User: The target is holo-[acyl-carrier-protein] synthase from Atribacterota.

Target sequence: MNPKVYVGIDLINLSRVKKTLSRCEKRFVNRIATSAELEYYRGGSERRFIEGVASLFAVKEAVKKIFLQKNLNPSWKHIQVFHHPSGKPWISLTEEPLKQKFESISLSLSHTAEMVVAVAVGVERLIDNTEA

Starting minibinder: QSLADFLYDLFNEVKSRNPGVSFEIFSQAVVKAIPGQPKKLVVDMLAALIKVAERLYKEGRITEEEFKRIYSRLKAALEAAEKELAAEEAAAQ

Reply: All the structures and binding outcomes discussed here are computed predictions, not measurements.

User: The first design combines Arg17Lys and Gln37Met. In the binder's first helix, Arg17 hydrogen-bonds to target Ser106 and the backbone of Ile105, while the binder's loop residue Gln37 hydrogen-bonds to the backbone of target Ile9. How does it compare with the start?

Reply: It is a far better predicted binder and becomes the parent, the design that further mutations build on. Lys17 only grazes target Ser104, Ile105 and Ser106, and Met37 rests against target Ile9. Nonpolar contact with Ile9 may be worth more than the lost hydrogen bonds, but the gain cannot be assigned to either mutation alone.

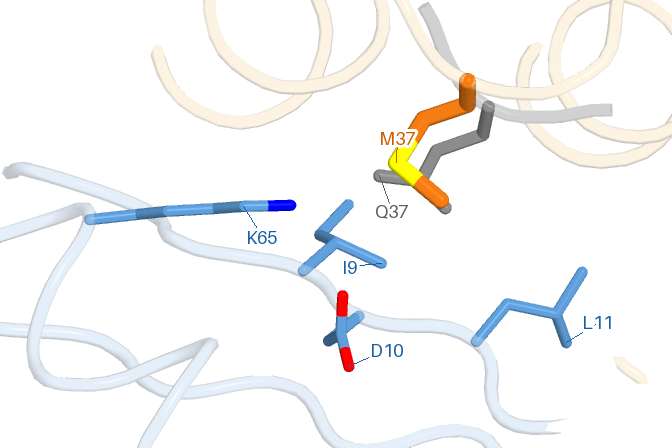
Binder mutation Gln37Met, with the old side chain in gray, the new one in orange, and target Ile9, Asp10, Leu11 and Lys65 in blue. In every panel, a dashed line is a polar contact in that particular model; only those that persist from model to model count as bonds in the text.

User: Phe6, in the first helix, lies against target Ser108, Leu109, Ser110 and Val119. What does Phe6Gln do?

Reply: It is expected to reduce affinity sharply, so the parent keeps Phe6. Gln6 touches and hydrogen-bonds to target Ser110 but loses the rest of that patch. A flexible amide is probably a poor substitute for a flat ring against these strands.

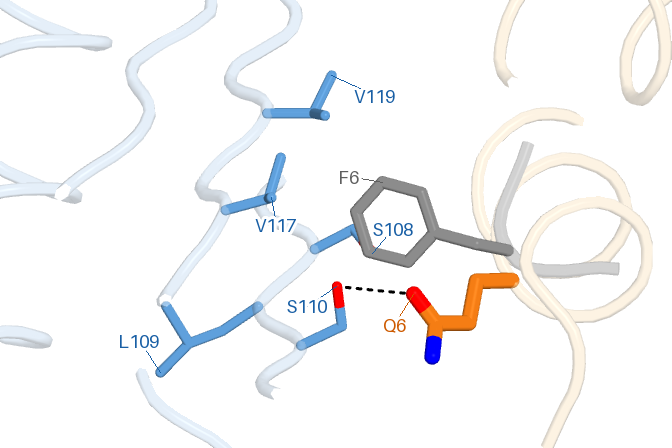
Binder mutation Phe6Gln beside target Ser108, Leu109, Ser110 and Val119.

User: What about Lys39Ile? Lys39 is in the binder's third helix and has no lasting contact with the target.

Reply: The design scores about level with the parent, which is retained. Ile39 does not engage the target either, which may be why removing the charge matters so little.

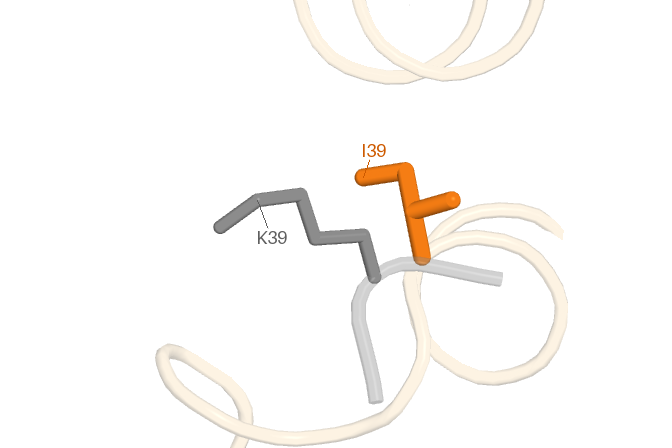
Binder mutation Lys39Ile, with no target residue near enough to show.

User: Lys51, farther along that helix, also lacks a steady target contact. How does Lys51Val fare?

Reply: Predicted binding is essentially unchanged, and the mutation is not carried forward. Val51 likewise stays out of the interface, so its nonpolar side chain appears to have nothing on the target to grip.

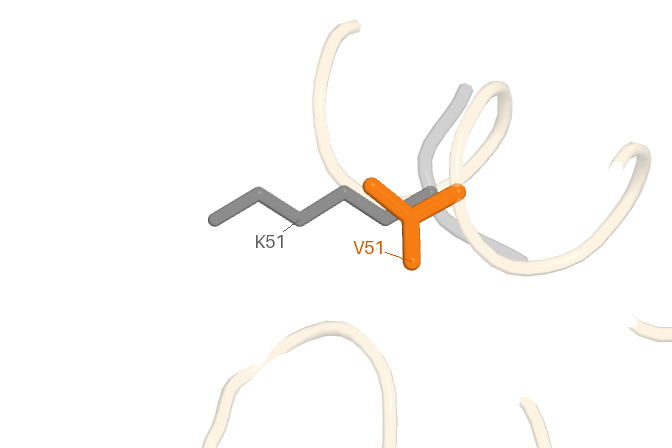
Binder mutation Lys51Val, with no target residue within drawing range.

User: The binder's loop residue Asn18 hydrogen-bonds to target Ser104 and leans on Val123. What happens with Asn18Glu?

Reply: This is a much poorer predicted binder, and Asn18 stays. No reliable bound arrangement emerges, so the contacts of Glu18 are unknown. One possibility is that a negative charge is unwelcome near the target's acidic Glu103 and nonpolar Val123.

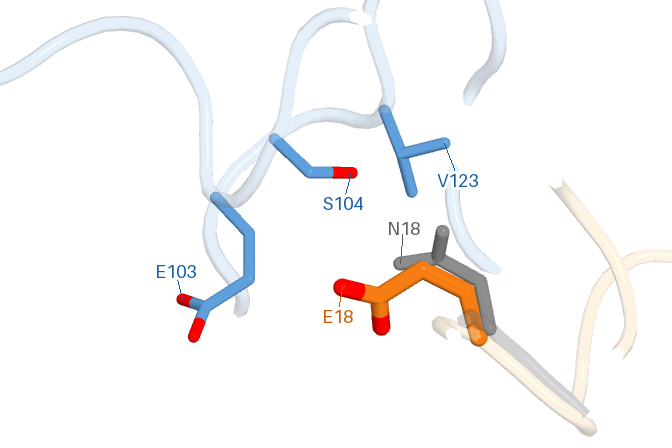
Binder mutation Asn18Glu with target Glu103, Ser104 and Val123.

User: Ala29, in the binder's second helix, sits against target Val5 and Val7, and Leu41, in its third, brushes target Leu11. What comes of pairing Ala29Met with Leu41Pro?

Reply: The pair is predicted to diminish binding greatly, and neither mutation is kept. The binder's placement is too uncertain to read new contacts. Methionine may overfill a space suited to alanine, and proline, lacking a backbone amide hydrogen, may disrupt the third helix. Either or both could be responsible.

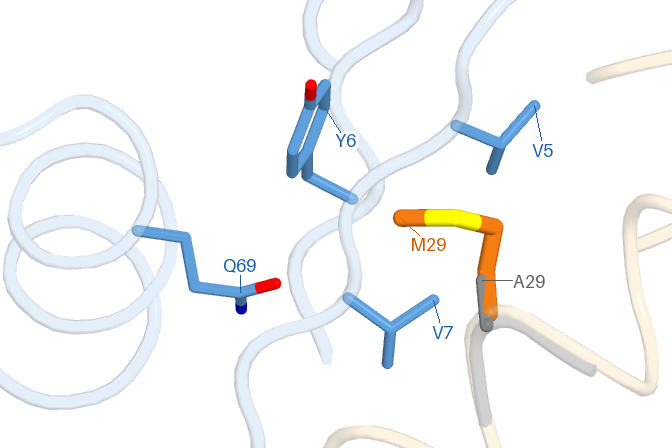
Binder mutation Ala29Met, overlaid on the parent's pose, with target Val5, Tyr6, Val7 and Gln69.

User: Gly20 lies in a binder loop, just within reach of target Pro3. How does Gly20Glu compare?

Reply: It scores below the parent, so glycine remains. Glu20 makes fuller contact with target Pro3, and the binder gains contacts elsewhere with target Ser104 and Ser106. These additions do not explain the decline. Perhaps the loop needs a backbone shape that glycine adopts more easily.

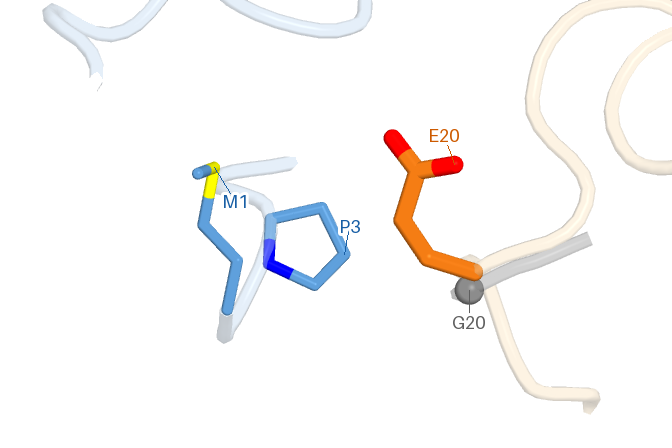
Binder mutation Gly20Glu near target Met1 and Pro3.

User: Ala33, in the second helix, contacts target Val7 and Ile9, and binder Met37 also meets Ile9. What do Ala33Leu and Met37Arg do together?

Reply: They are expected to reduce affinity substantially, leaving the parent as it is. The predictions do not settle on a dependable complex. Leucine might crowd the target strand, while arginine would put a charge beside nonpolar Ile9, but their effects cannot be separated.

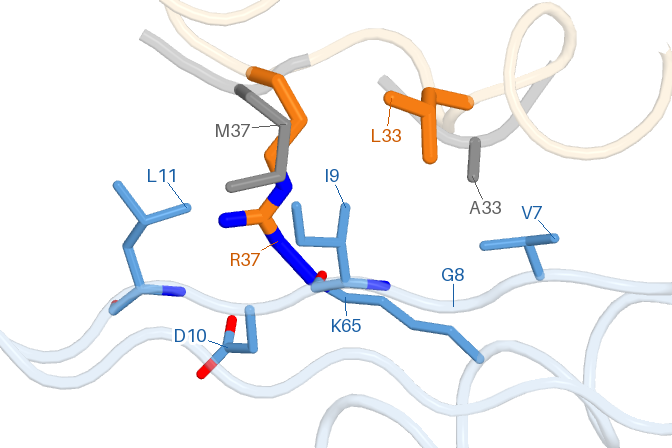
Binder mutations Met37Arg and Ala33Leu with target Val7, Gly8, Ile9, Asp10, Leu11 and Lys65.

User: Glu13, in the first helix, forms a salt bridge with target Lys88, and the binder's loop residue Pro38 rests on target Leu11. What about Glu13Thr with Pro38Met?

Reply: That design is a poorer predicted binder and is set aside. Thr13 makes only glancing contact with target Lys88 and Ser106, and Met38 has no consistent partner. Short, neutral threonine cannot replace the salt bridge, though losing proline's contact and loop rigidity could also contribute.

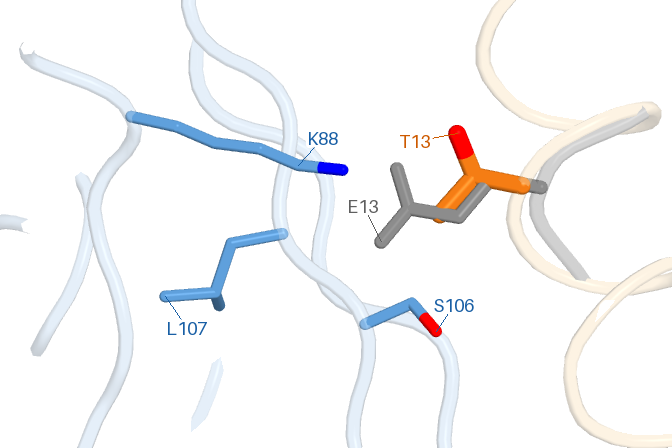
Binder mutation Glu13Thr with target Lys88, Ser106 and Leu107.

User: Ile34, in the second helix, lightly touches target Ile9. What is the effect of Ile34Leu?

Reply: It is predicted to boost binding, and this design becomes the parent. Leu34 still only skims target Ile9, but binder Leu10 and Glu13 gain contact with target Ser106. The different branching may adjust how the helices sit together. However, those same contacts also appear in designs that score below their parent, so they do not explain the gain by themselves.

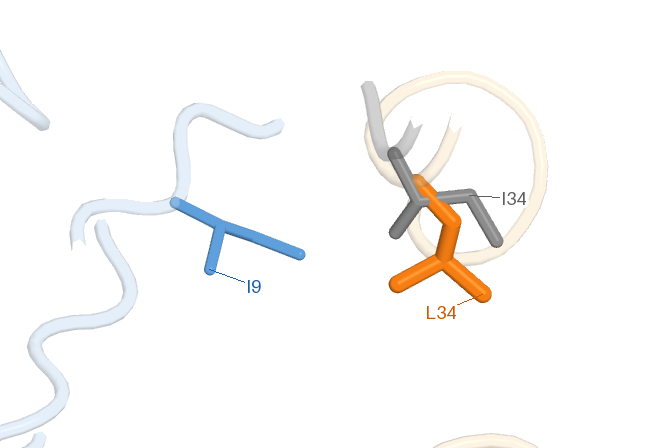
Binder mutation Ile34Leu next to target Ile9.

User: In this parent, Leu10 of the first helix nestles among target Ser106, Leu107, Ser108, Val119 and Val121. How does Leu10Gln do?

Reply: It scores far below the parent and is dropped. Gln10 hydrogen-bonds to the backbone of target Ser106 and Val119 and still touches Ser108, Val119 and Val121. Binder Phe26 gains contact with target Val121, while binder Glu13 and Ala29 lose touch with target Ser106 and Val7, respectively. The new hydrogen bonds probably fail to repay the cost of burying a polar amide against valines.

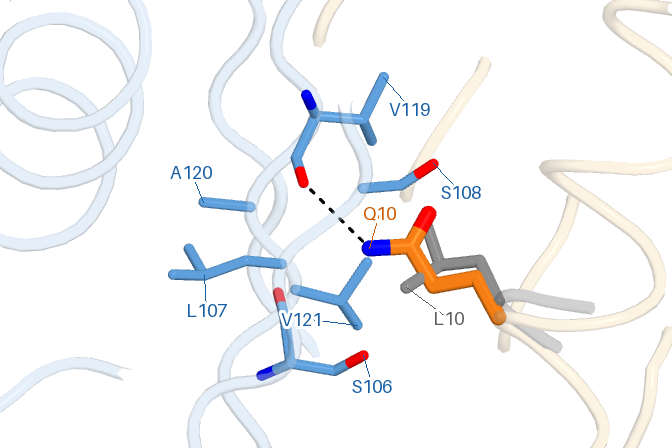
Binder mutation Leu10Gln among target Ser106, Leu107, Ser108, Val119, Ala120 and Val121.

User: And Leu10Asp, replacing the same leucine on that patch?

Reply: Predicted binding is greatly diminished here too, so Leu10 stays. Asp10 offers just a hydrogen bond to target Ser108. Binder Phe26 again reaches target Val121, and binder Glu13 parts from target Ser106. Aspartate is short, charged and costly to remove from water, and together with the glutamine result this suggests the site needs nonpolar bulk.

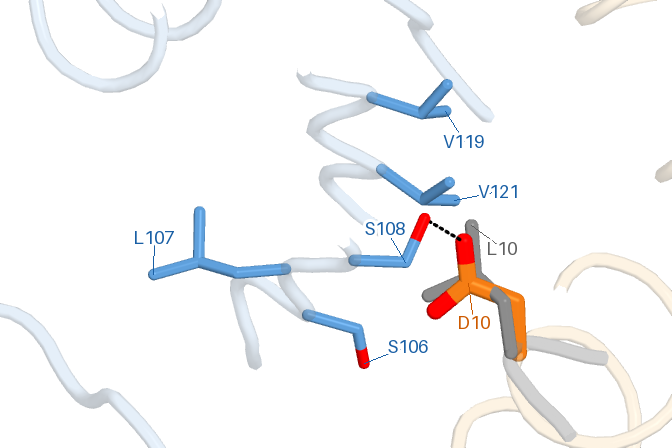
Binder mutation Leu10Asp among target Ser106, Leu107, Ser108, Val119 and Val121.

User: The parent's Glu13 touches target Ser106 as well as pairing with Lys88. What does Glu13Tyr do?

Reply: It makes a much poorer predicted binder and is not adopted. Tyr13 lies against both target residues but cannot form the salt bridge. Binder Leu10 also loses contact with target Ser106, as does binder Val21 with target Pro3. Complementing the lysine's charge seems to matter more than simply touching it.

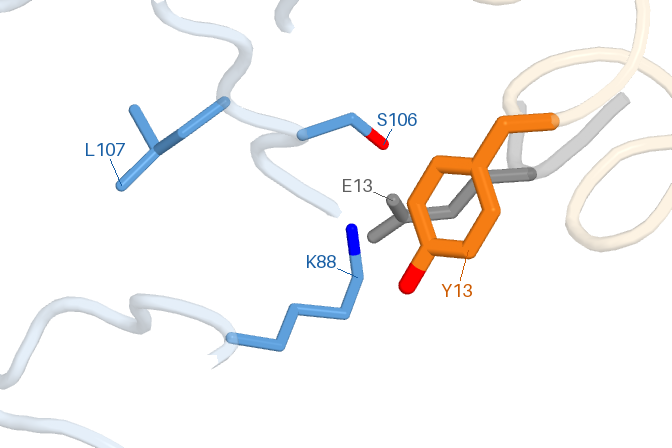
Binder mutation Glu13Tyr beside target Lys88, Ser106 and Leu107.

User: Back at binder Asn18, with its hydrogen bond to target Ser104 and contact with Val123, how does Asn18His fare?

Reply: Expected affinity is about the same, and the parent keeps asparagine. His18 preserves both interactions and adds contact with target Glu103. Elsewhere, binder Phe6 loses target Ser108 and Val119, and binder Val21 loses target Val123. Given the glutamate result, this position appears to suit a largely neutral side chain that can donate a hydrogen bond.

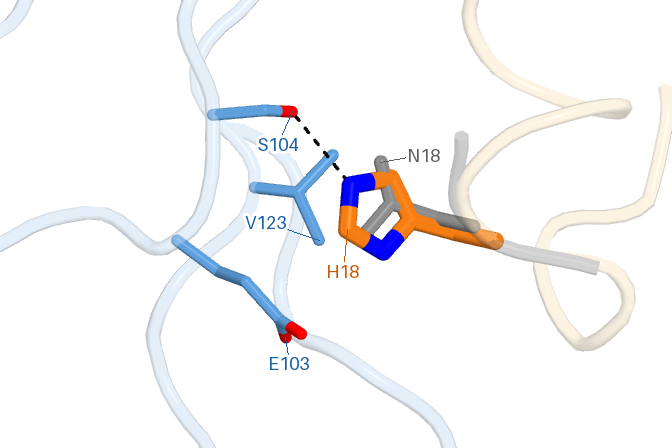
Binder mutation Asn18His with target Glu103, Ser104 and Val123.

User: Suppose Glu13Tyr comes with Lys17Leu. In the parent, Glu13 engages target Lys88 and Ser106, and Lys17 rests against target Ser104. What then?

Reply: The combination scores far below the parent, and neither mutation carries forward. Tyr13 again contacts target Lys88 and Ser106 without a salt bridge, while Leu17 only grazes target Ser106. Tyrosine alone already brings a large predicted loss, so leucine evidently does not rescue it, and its own effect is unclear.

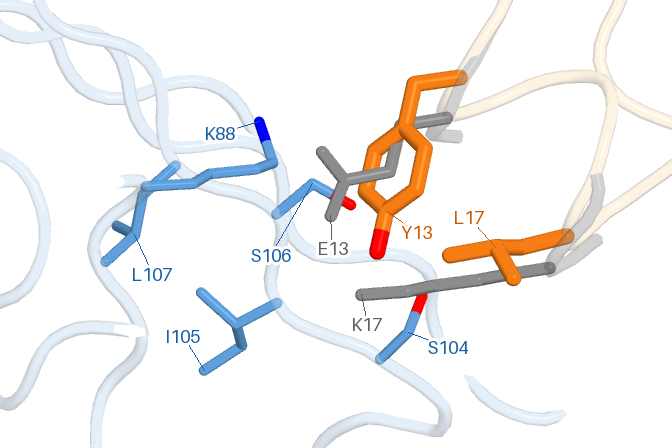
Binder mutations Glu13Tyr and Lys17Leu with target Lys88, Ser104, Ile105, Ser106 and Leu107.

User: Binder Phe6 still covers target Ser108, Leu109, Ser110 and Val119. What is predicted for Phe6His?

Reply: The mutation is expected to enhance affinity, and the design takes over as parent. His6 keeps contact only with target Ser110, so the contacts do not account for the improvement. Since glutamine fares badly here, a flat ring may be what matters, with histidine's more polar ring perhaps suiting the serine-rich surface.

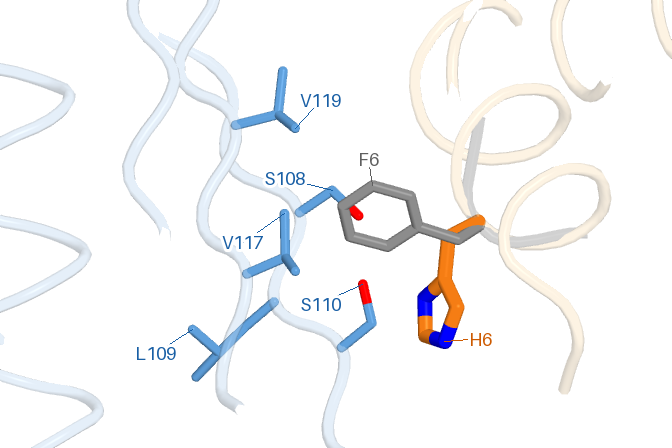
Binder mutation Phe6His beside target Ser108, Leu109, Ser110 and Val119.

User: Binder Glu13 now hydrogen-bonds to target Ser106 alongside its salt bridge to Lys88, and binder Met37 lies against target Ile9. How does Glu13Arg with Met37Gln compare?

Reply: The pair is predicted to diminish binding, so the parent stands. Arg13 hydrogen-bonds to the backbone of target Leu107 but brings a positive charge close to Lys88. Gln37, the starting residue, touches target Ile9 and regains the hydrogen bond to its backbone. Charge repulsion is a plausible cause, although giving up methionine may also play a part.

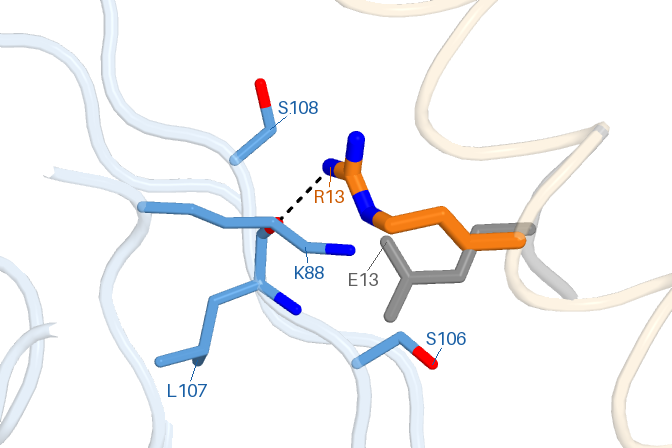
Binder mutation Glu13Arg with target Lys88, Ser106, Leu107 and Ser108.

User: Which design ranks highest overall?

Reply: The one carrying Phe6His, Arg17Lys, Ile34Leu and Gln37Met. It is a far better predicted binder than the start, and its interface is modelled with confidence.

Its sequence: QSLADHLYDLFNEVKSKNPGVSFEIFSQAVVKALPGMPKKLVVDMLAALIKVAERLYKEGRITEEEFKRIYSRLKAALEAAEKELAAEEAAAQ

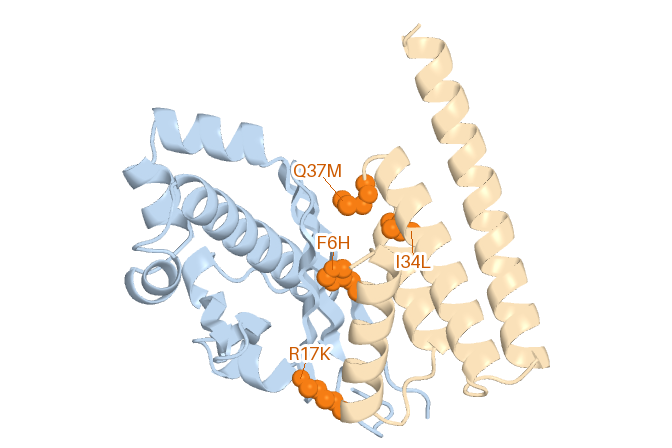
The whole final complex, with the target in pale blue, the binder in pale orange, and side chains that differ from the start as orange spheres.

User: What does this target want from a binder?

Reply: The predictions favor nonpolar side chains laid across the target's strands, supported by well-placed polar ones. On the binder's first helix, that means leucine at position 10, against target Val119 and Val121, and glutamate at 13, paired with target Lys88. Position 6 appears to prefer a ring near target Ser110, with histidine ahead of phenylalanine. In the following loop, asparagine or histidine at 18 supplies a hydrogen bond to target Ser104, and glycine is favored over glutamate at 20.

Binder Val14, Val21, Ile25 and Val30 contact target valines, though their importance is untested. Binder Ala29, Ala33, Met37, Pro38 and Leu41 follow the target strand from Val5 to Leu11. The predictions favor keeping these, along with binder Lys17, but that evidence comes only from paired mutations. Leucine is preferred to isoleucine at binder position 34, while the substitutions at 39 and 51 make little difference.

The predictions argue against polar or charged residues at binder position 10, glutamine at 6, losing the negative charge at 13, and adding one at 18. More tentatively, they discourage bulk at 29 and 33, arginine at 37 and proline in the third helix. An extra hydrogen bond or contact does not by itself mean stronger predicted binding.